# Reworking a nanobody against a bacterial DUF5348 domain

The surface this nanobody covers is a stretch of β-strands and neighbouring loops on a bacterial DUF5348 domain-containing protein. It mixes aromatic rings and leucines with polar and acidic side chains.

Target sequence: MQPLLQPLRIPAGWLVQYNNGLYEIDPNPELVPEADGWWIFKEDMLTLWHERHNRLLDVGWYPEGNLEEGHYGLVMYEGDFTGELLYEFKTRDRTVLVAEIERLLWEVSCT

Starting nanobody: QVQLQESGGGLVQAGGSLRLSCAASGSFSGRTATGWYRQAPGKQRELLASILPRMPPKYADSVKDRFTISRDNAKNTVYLQINSLKPEDTAVYYCNSLRVGSFSIKEEYWGQGTQVTVSS

Computed backbone of the complex, before any changes:
């Protein structure tokens, strides 16, 4: 059974480099079978790149597959992972994560 | 742990070309940057090119018209095509893998290097 991807409001200017792992499912160990944690809650969830402003936004789950003690990690870099870390945020709450993603995307686009 | 092994170096005349390979023992994730560096005797190590999955490659200005980095995901291998070689390109060429783990914790792995020698 394949969960649906999390809907996101992505403003113009952002290119989707990878969006094949941030699902619309909460990290609840009582509801997610243990066997599914490794592919639902993984490090490679979402990567967006803003070419004009040269910003990379990335989302993953850390530690990969660990629903009990893991969290979403949201980061923004100048350029790519070899560049300056501009922002980092962690949460276990998918709704909080989505709000923060969308806030950051709009902030960059309105600059 | 990721292990990296370079190959493809050797002796070549000026104007020639080589294709260097960097084979990885582990899978590349979307959070892994692979770079090619070189170091000539008595000089500092110099970044030449880097590549991430699904991103355009990046090059140092000094080599961008002669070197091309590429990736074969099926073989977990990154290549550096080095063309129009000059004696000043003589160096040990290293590949490097930088994996970004949880919250800016970075894991860096280096290969042993492959010698490129360009004769005039």
């Amino acid at each position: 059974m394949q969960p649906l991807l999390q809907p996101l409001r992505i403003p113009a200017g952002w290119l989707v480099q990878y969006n094949n792992g941030l699902y619309e499912i909460d990290p609840n160990p009582e509801l997610v079978p243990e066997a599914d944690g490794w592919w639902i809650f993984k490090e490679d969830m979402l990567t967006l790149w803003h070419e004009r402003h040269n910003r990379l936004l990335d989302v993953g789950w850390y530690p990969e597959g660990n629903l009990e003690e893991g969290h979403y990690g949201l980061v923004m870099y100048e350029g790519d992972f070899t560049g300056e870390l501009l922002y980092e945020f962690k949460t276990r709450d998918r709704t909080v994560l989505v709000a923060e993603i969308e806030r950051l995307l709009w902030e960059v686009s309105c600059t | 742990q990721v292990q990296l092994q370079e190959s493809g170096g050797g002796l070549v005349q000026a104007g020639g070309s080589l294709r260097l390979s960097c084979a990885a023992s582990g899978s590349f994730s979307g959070r892994t940057a692979t770079g090619w560096y070189r170091q000539a005797p008595g000089k500092q190590r110099e970044l030449l090119a880097s590549i991430l999955p699904r991103m355009p490659p990046k090059y140092a200005d000094s080599v961008k018209d002669r070197f091309t980095i590429s990736r074969d995901n099926a073989k977990n291998t990154v290549y550096l095509q080095i063309n129009s070689l000059k004696p000043e390109d003589t160096a040990v060429y290293y590949c490097n893998s930088l994996r970004v783990g949880s919250f800016s914790i970075k894991e860096e792995y280096w290969g042993q290097g492959t010698q490129v020698t360009v004769s005039s």

Nothing here is measured in a lab: the structures and the effect of every mutation are computed. Each round mutates the best design so far, called the reference, and is compared with it. Residues are numbered sequentially along each chain, rather than by an antibody scheme.

## Round 1: S102D

Introduced into the binder, S102D improves predicted affinity. The starting design has no reliable placement on the target, so there are no old contacts to compare. Now Asp102, in the binder's CDR3 loop, rests against target Tyr62 and hydrogen-bonds to target His71. A carboxylate is a good partner for histidine and may help settle the loop. This variant becomes the reference.

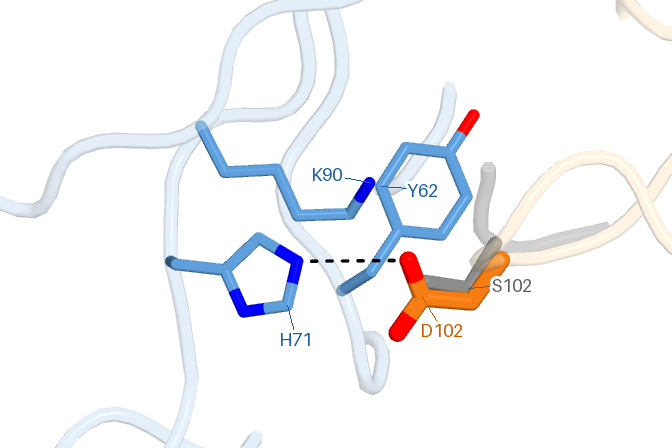
S102D beside target Tyr62, His71 and Lys90, with the old side chain gray, the new one orange and target residues blue. Throughout, dashed lines are the polar contacts of just the one model drawn; the text goes by what most predictions agree on, which may be fewer bonds.

## Round 2: R31K and K58Q

For the R31K and K58Q variant, predicted affinity rises sharply. In CDR1, Arg31 forms a salt bridge with target Asp58 and contacts Tyr62 and Phe81. Lys31 gives up Tyr62, but adds target Tyr18 and bridges both Asp44 and Asp58. In CDR2, position 58 trades a salt bridge with target Asp80 for a hydrogen bond to Asn54.

Other contacts move too: binder Ser50 bonds to target Asp80 and Thr82, while binder Arg54 leaves Tyr18 and Asp44. The gain may reflect a broader reseating, and neither mutation can be credited alone. Both are kept.

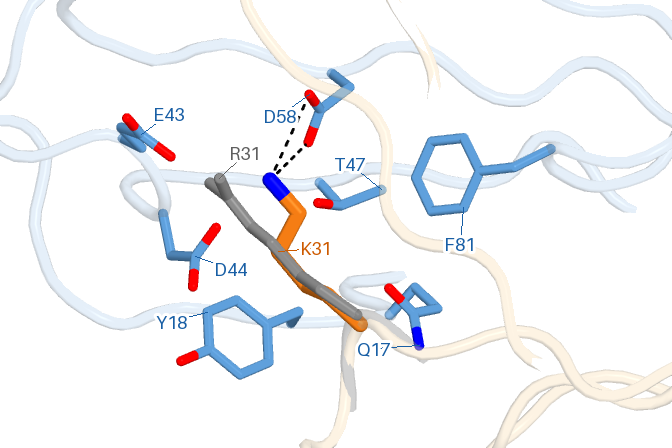
R31K, with the old binder laid onto the new pose, near target Asp44, Asp58 and Phe81.

## Round 3: G30H

With G30H in the binder, the computed verdict is improved binding. Gly30, in CDR1, offers only a backbone hydrogen bond to target Gln17. His30 keeps it, lies against target Tyr18 and Asp44, and hydrogen-bonds to Thr47. A polar ring seems well suited to this partly aromatic spot. Binder Lys31 meanwhile gives up Tyr18 and Asp44 and bonds to target Tyr62. His30 joins the reference.

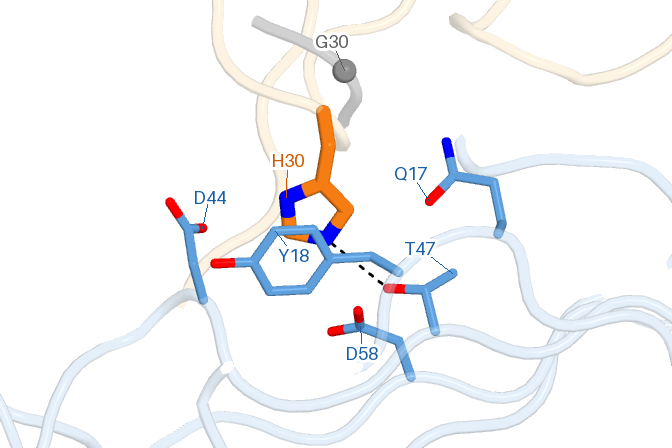
G30H among target Gln17, Tyr18, Asp44 and Thr47.

## Round 4: K31G and P56Y

Together, K31G and P56Y greatly weaken predicted affinity. In the reference, Lys31 pairs with target Asp58, bonds to Tyr62 and the Glu43 backbone, and leans on Phe81. Pro56, in CDR2, sits against target Trp49. The variant cannot be placed with confidence at all. Stripping away the lysine or swapping a compact, rigid proline for tyrosine could each be responsible. Both are dropped.

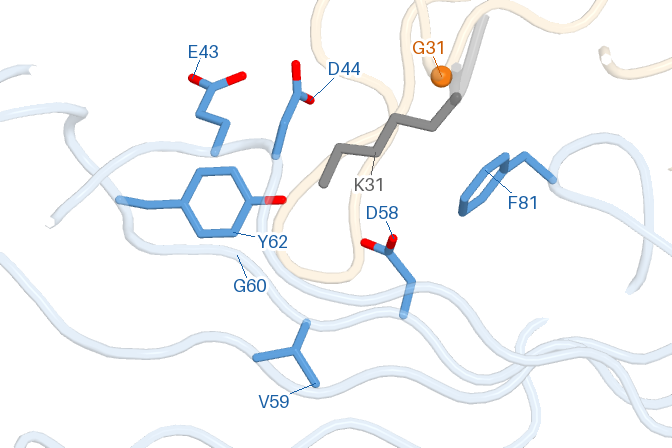
K31G, with the variant laid onto the earlier pose, near target Glu43, Asp58, Tyr62 and Phe81.

## Round 5: L52F and L98F

L52F and L98F give a modelled affinity that is badly compromised. Both binder leucines touch target Phe81. Phe52, in CDR2, keeps that contact and adds Asp80, while Phe98, in CDR3, holds only Thr82. Binder His30 and Pro53 also lose their backbone bonds to target Gln17, suggesting that the extra bulk pushes the binder out of register. The leucines stay.

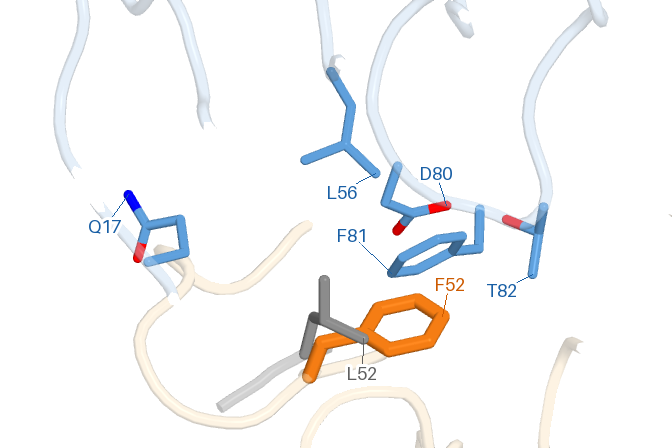
L52F near target Leu56, Asp80 and Phe81.

## Round 6: A33V and M55L

For A33V with M55L, predicted affinity rises. Ala33, in CDR1, only grazes target Thr82, whereas Val33 fills out against Asp80 and Phe81. In CDR2, Leu55 keeps methionine's contacts with target Gln17 and Trp49 and exchanges Leu56 for Leu15. Binder Leu52 shifts from target Phe81 to Leu56. These modest, branched side chains plausibly fit the hydrophobic surface more snugly. The pair is carried forward.

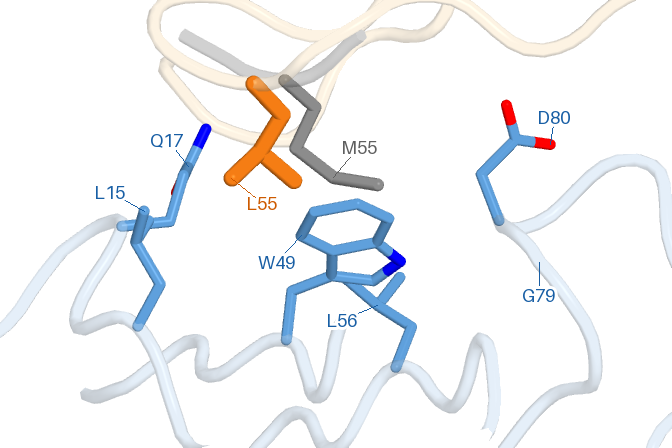
M55L beside target Leu15, Gln17, Trp49 and Leu56.

## Round 7: G101S

The computed verdict on G101S is steady binding. Gly101, in CDR3, scarcely reaches target Tyr62, and serine makes proper contact with the ring. So small an addition apparently counts for little, and the reference is unchanged.

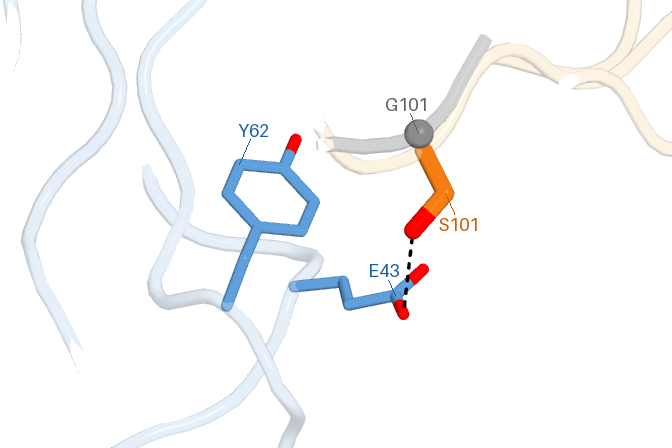
G101S near target Glu43 and Tyr62.

## Round 8: S29D

S29D leaves predicted affinity about where it is. Ser29, in CDR1, just brushes target Asp44, and aspartate puts a second negative charge close by. The expected repulsion has no clear cost, perhaps because this peripheral position has room to move. The mutation is not kept.

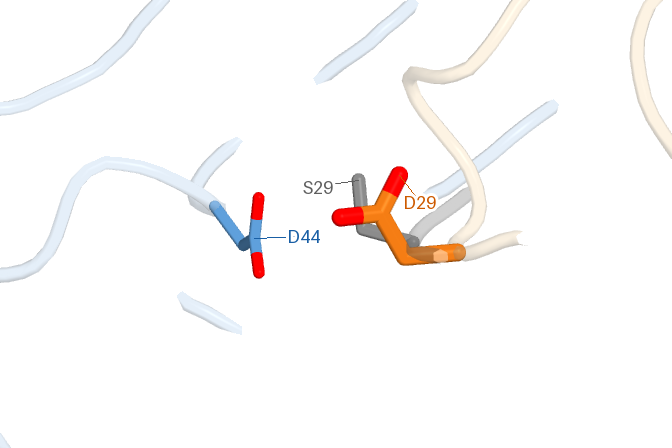
S29D next to target Asp44.

## Round 9: S29D and G101S

Introduced together, S29D and G101S give a predicted affinity that is conserved. Binder Ser101 again rests on target Tyr62, while Asp29 has no lasting contact with the target, which fits the idea that it can avoid Asp44. The reference stands.

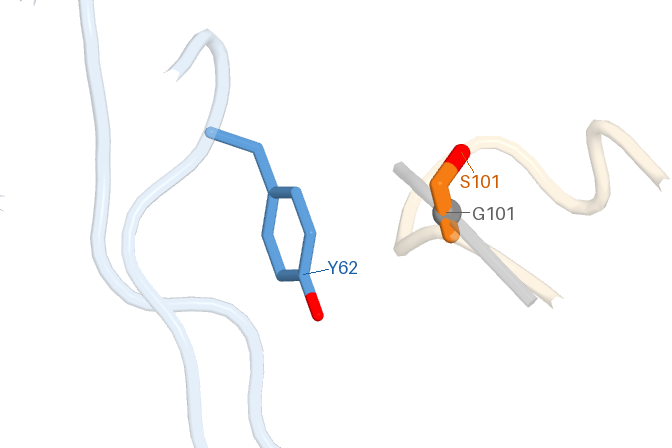
G101S alongside target Tyr62.

## Round 10: V33S and R54Q

For the V33S and R54Q variant, predicted affinity falls. Small, polar Ser33 largely loses valine's packing on target Asp80 and Phe81. In CDR2, Gln54 lacks arginine's hydrogen bond to the target Gln17 backbone. Either loss could matter, and neither mutation is retained.

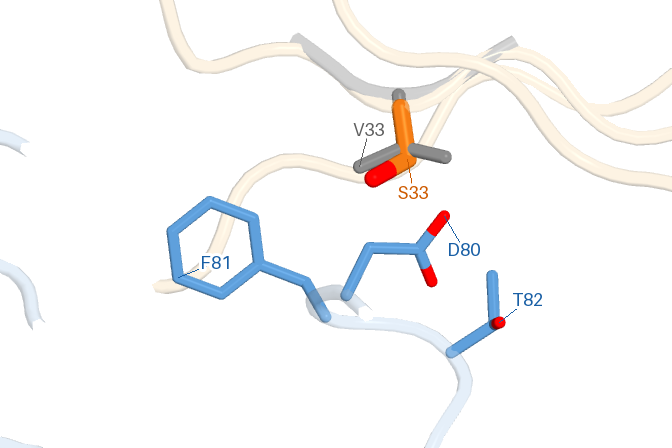
V33S near target Asp80, Phe81 and Thr82.

## Round 11: R54F, L98N and D102S

With R54F, L98N and D102S, computed binding is much worse. Binder Phe54 cannot make arginine's bond to the target Gln17 backbone. Asn98 hardly reaches target Phe81 and Thr82, where leucine packs. Ser102 loses the bond to target His71 and most contact with Tyr62. Round 1 suggests that this reversal contributes, though the shares cannot be separated. All three are discarded.

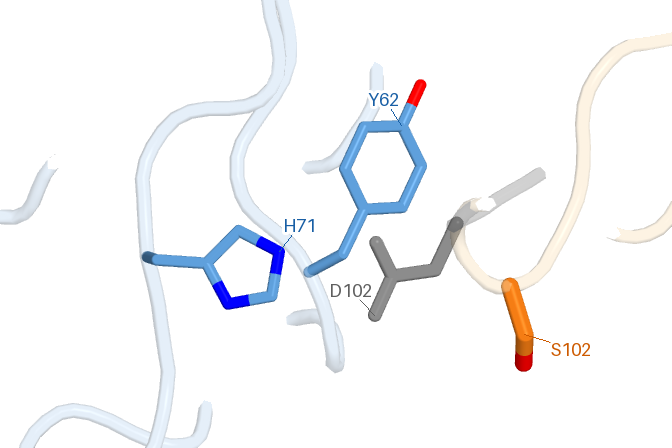
D102S near target Tyr62 and His71.

## Round 12: L52I and L55Y

L52I and L55Y sharply weaken predicted affinity. Binder Ile52 moves from target Leu56 and Asp80 to Phe81. Tyr55 leaves target Leu15 but spreads over Leu56, Gly79 and Asp80, hydrogen-bonding to Trp49 and the Gly79 backbone.

That looks productive locally, yet binder His30 loses its bond to target Gln17, Val33 leaves Asp80, and Gln58 leaves Gly79. The new contacts may come at the expense of the overall fit. Both leucines remain.

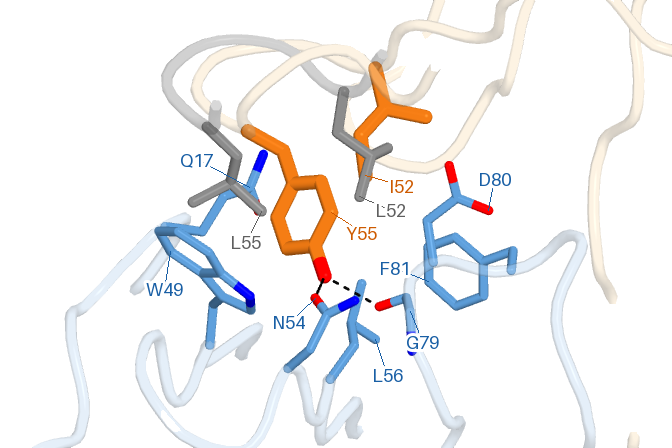
L55Y and L52I among target Trp49, Leu56, Gly79, Asp80 and Phe81.

## Round 13: S50G

Introduced alone, S50G compromises predicted affinity. The hydroxyl of Ser50, in CDR2, hydrogen-bonds to target Asp80, and glycine has nothing to replace it. A new salt bridge from binder Lys106 to target Glu43 does not make up the difference. The lost bond is the likeliest cause, though added flexibility could contribute. Ser50 stays.

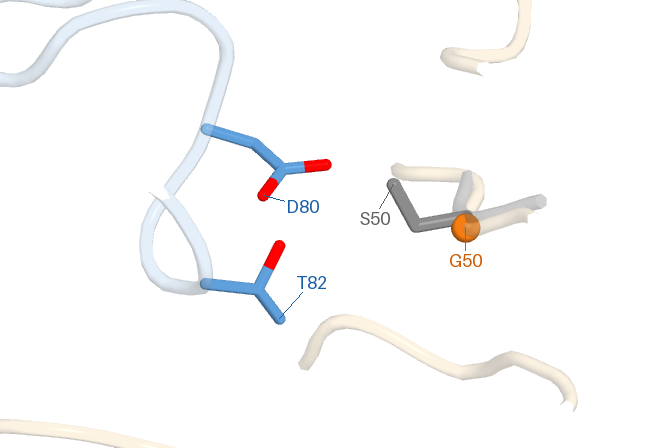
S50G near target Asp80 and Thr82.

## Round 14: R54G and Q58N

For R54G with Q58N, predicted affinity stays level. Binder Gly54 gives up the bond to the target Gln17 backbone, and the shorter Asn58 no longer reaches target Asn54 or Gly79. These contacts appear dispensable, which makes V33S the likelier source of the decline in round 10. The reference is unchanged.

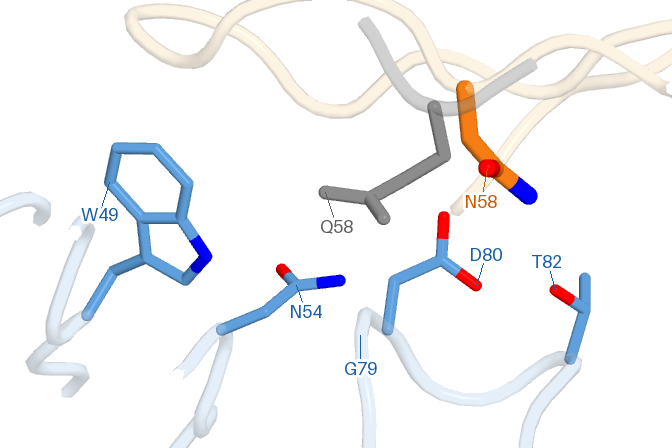
Q58N near target Asn54, Gly79, Asp80 and Thr82.

## Round 15: T34L, R99Y and G101S

The computed verdict on T34L, R99Y and G101S is improved binding. In CDR3, Arg99 forms salt bridges with target Glu43 and Asp44; Tyr99 instead lies against Glu43 and hydrogen-bonds to it. Ser101 now bonds to Glu43 too, and binder Ser29 bonds to Asp44. Position 34, in CDR1, has no stable target contact before or after.

Neutral hydroxyls can evidently serve this acidic loop. Since G101S alone changes little, the gain probably needs at least one of its companions. All three enter the reference.

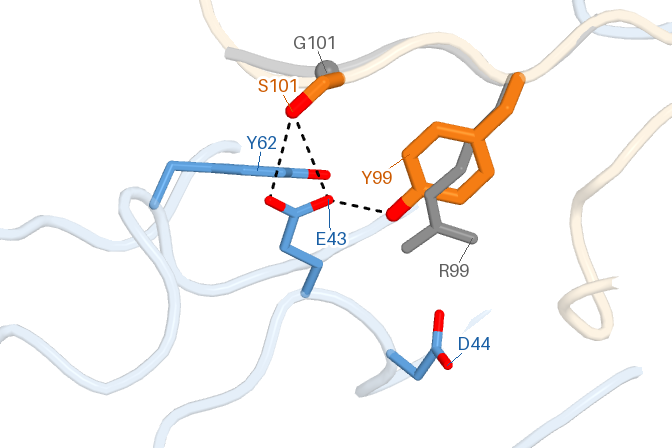
R99Y and G101S beside target Glu43, Asp44 and Tyr62.

## Round 16: H30R, L98K and F103Y

H30R, L98K and F103Y weaken predicted affinity. Binder Arg30 keeps histidine's partners and adds a salt bridge to target Asp44, although Ser29 loses its bond there. Lys98 loses target Phe81. In CDR3, Tyr103 leaves target His71 for Val75 and Glu88 while still touching Lys90. Putting a charge in place of leucine beside Phe81 is a plausible cost, but it is not tested alone. None is kept.

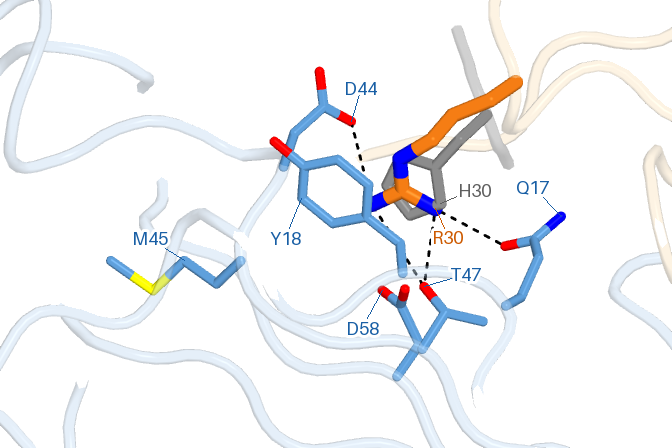
H30R among target Gln17, Tyr18, Asp44 and Thr47.

## Round 17: H30G, L34T and D102A

Introduced into the binder, H30G, L34T and D102A severely compromise predicted affinity. Gly30 loses target Gln17, Tyr18 and Thr47 and only skims Asp44. Ala102 still touches target Tyr62 but cannot hydrogen-bond to His71. Thr34, like leucine, makes no lasting contact. The result agrees with rounds 1 and 3, which favor Asp102 and His30 individually. The reference holds.

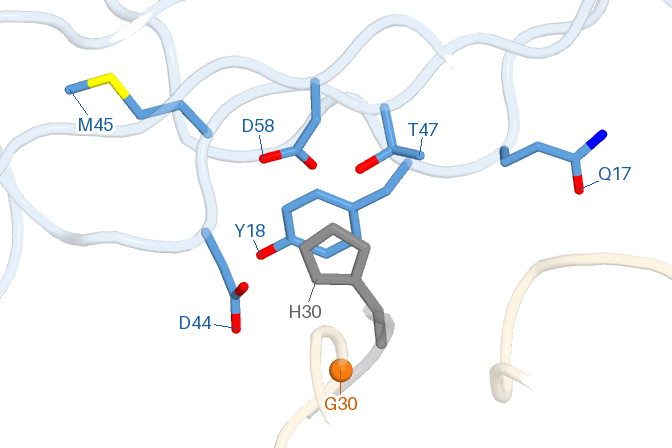
H30G near target Gln17, Tyr18, Asp44 and Thr47.

## Round 18: H30T and K31R

For the H30T and K31R variant, predicted affinity falls. Binder Thr30 sheds nearly all of histidine's contacts. Arg31 preserves lysine's polar links to target Glu43, Asp58 and Tyr62, but loses Phe81. The missing histidine ring looks like the larger change, though either mutation may contribute. Both are dropped.

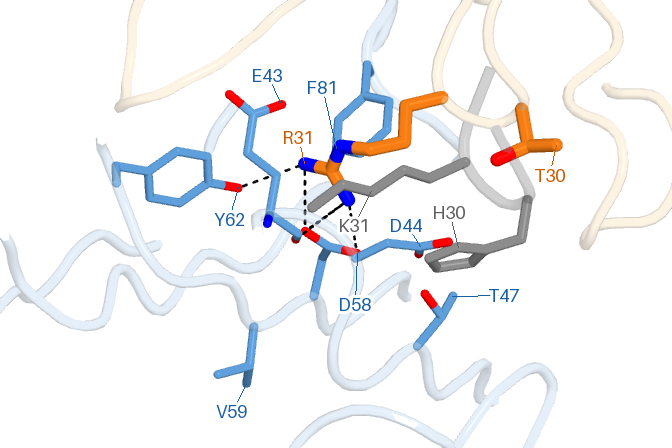
K31R and H30T near target Glu43, Asp44, Thr47, Asp58, Tyr62 and Phe81.

## Round 19: S50T and F103L

With S50T and F103L, computed binding is steady. Binder Thr50 keeps the hydrogen bond to target Asp80, supporting the idea that the hydroxyl matters, and picks up Thr82 as framework Leu47 lets go of it. Leu103 retains target Lys90 but loses His71. The reference is unchanged.

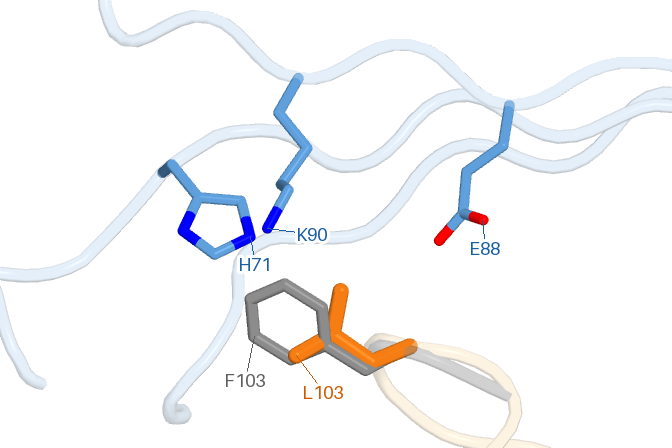
F103L near target His71, Glu88 and Lys90.

## The best design

The round 15 reference is best overall, with a confidently modelled interface and predicted binding far better than the start. It carries G30H, R31K, A33V, T34L, M55L, K58Q, R99Y, G101S and S102D.

Final nanobody: QVQLQESGGGLVQAGGSLRLSCAASGSFSHKTVLGWYRQAPGKQRELLASILPRLPPQYADSVKDRFTISRDNAKNTVYLQINSLKPEDTAVYYCNSLYVSDFSIKEEYWGQGTQVTVSS

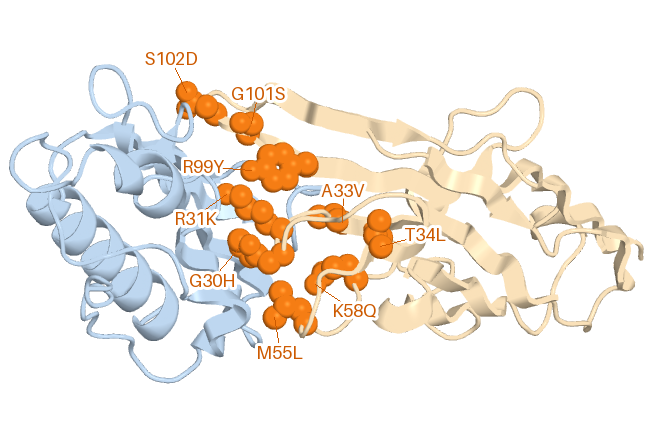
The final complex, with the target pale blue, the binder pale orange and side chains that differ from the start as orange spheres.

## What this target wants from a binder

The predictions favor well-placed polar groups, and three have support from single mutations. Binder position 30 wants histidine against target Tyr18, Asp44 and Thr47. Position 50 wants a small hydroxyl side chain for target Asp80, and position 102 wants aspartate for target His71. With less direct evidence, the predictions also favor Lys31 reaching target Asp58, and Tyr99 with Ser101 around target Glu43.

For packing, they favor moderately sized hydrophobic side chains: binder Val33 and Leu98 on target Phe81 and Thr82, Leu52 on target Leu56, and Leu55 and Pro56 on target Trp49. Binder positions 29, 54, 58 and 103 look more forgiving.

The changes to avoid are trimming away the polar anchors, putting polar side chains at binder positions 33 or 98, and crowding positions 52, 55, 56 or 98 with aromatic rings. Those packing warnings come from combined mutations, so each is tentative. Throughout, an extra salt bridge or hydrogen bond is no guarantee of better predicted binding, especially when it disturbs its neighbours.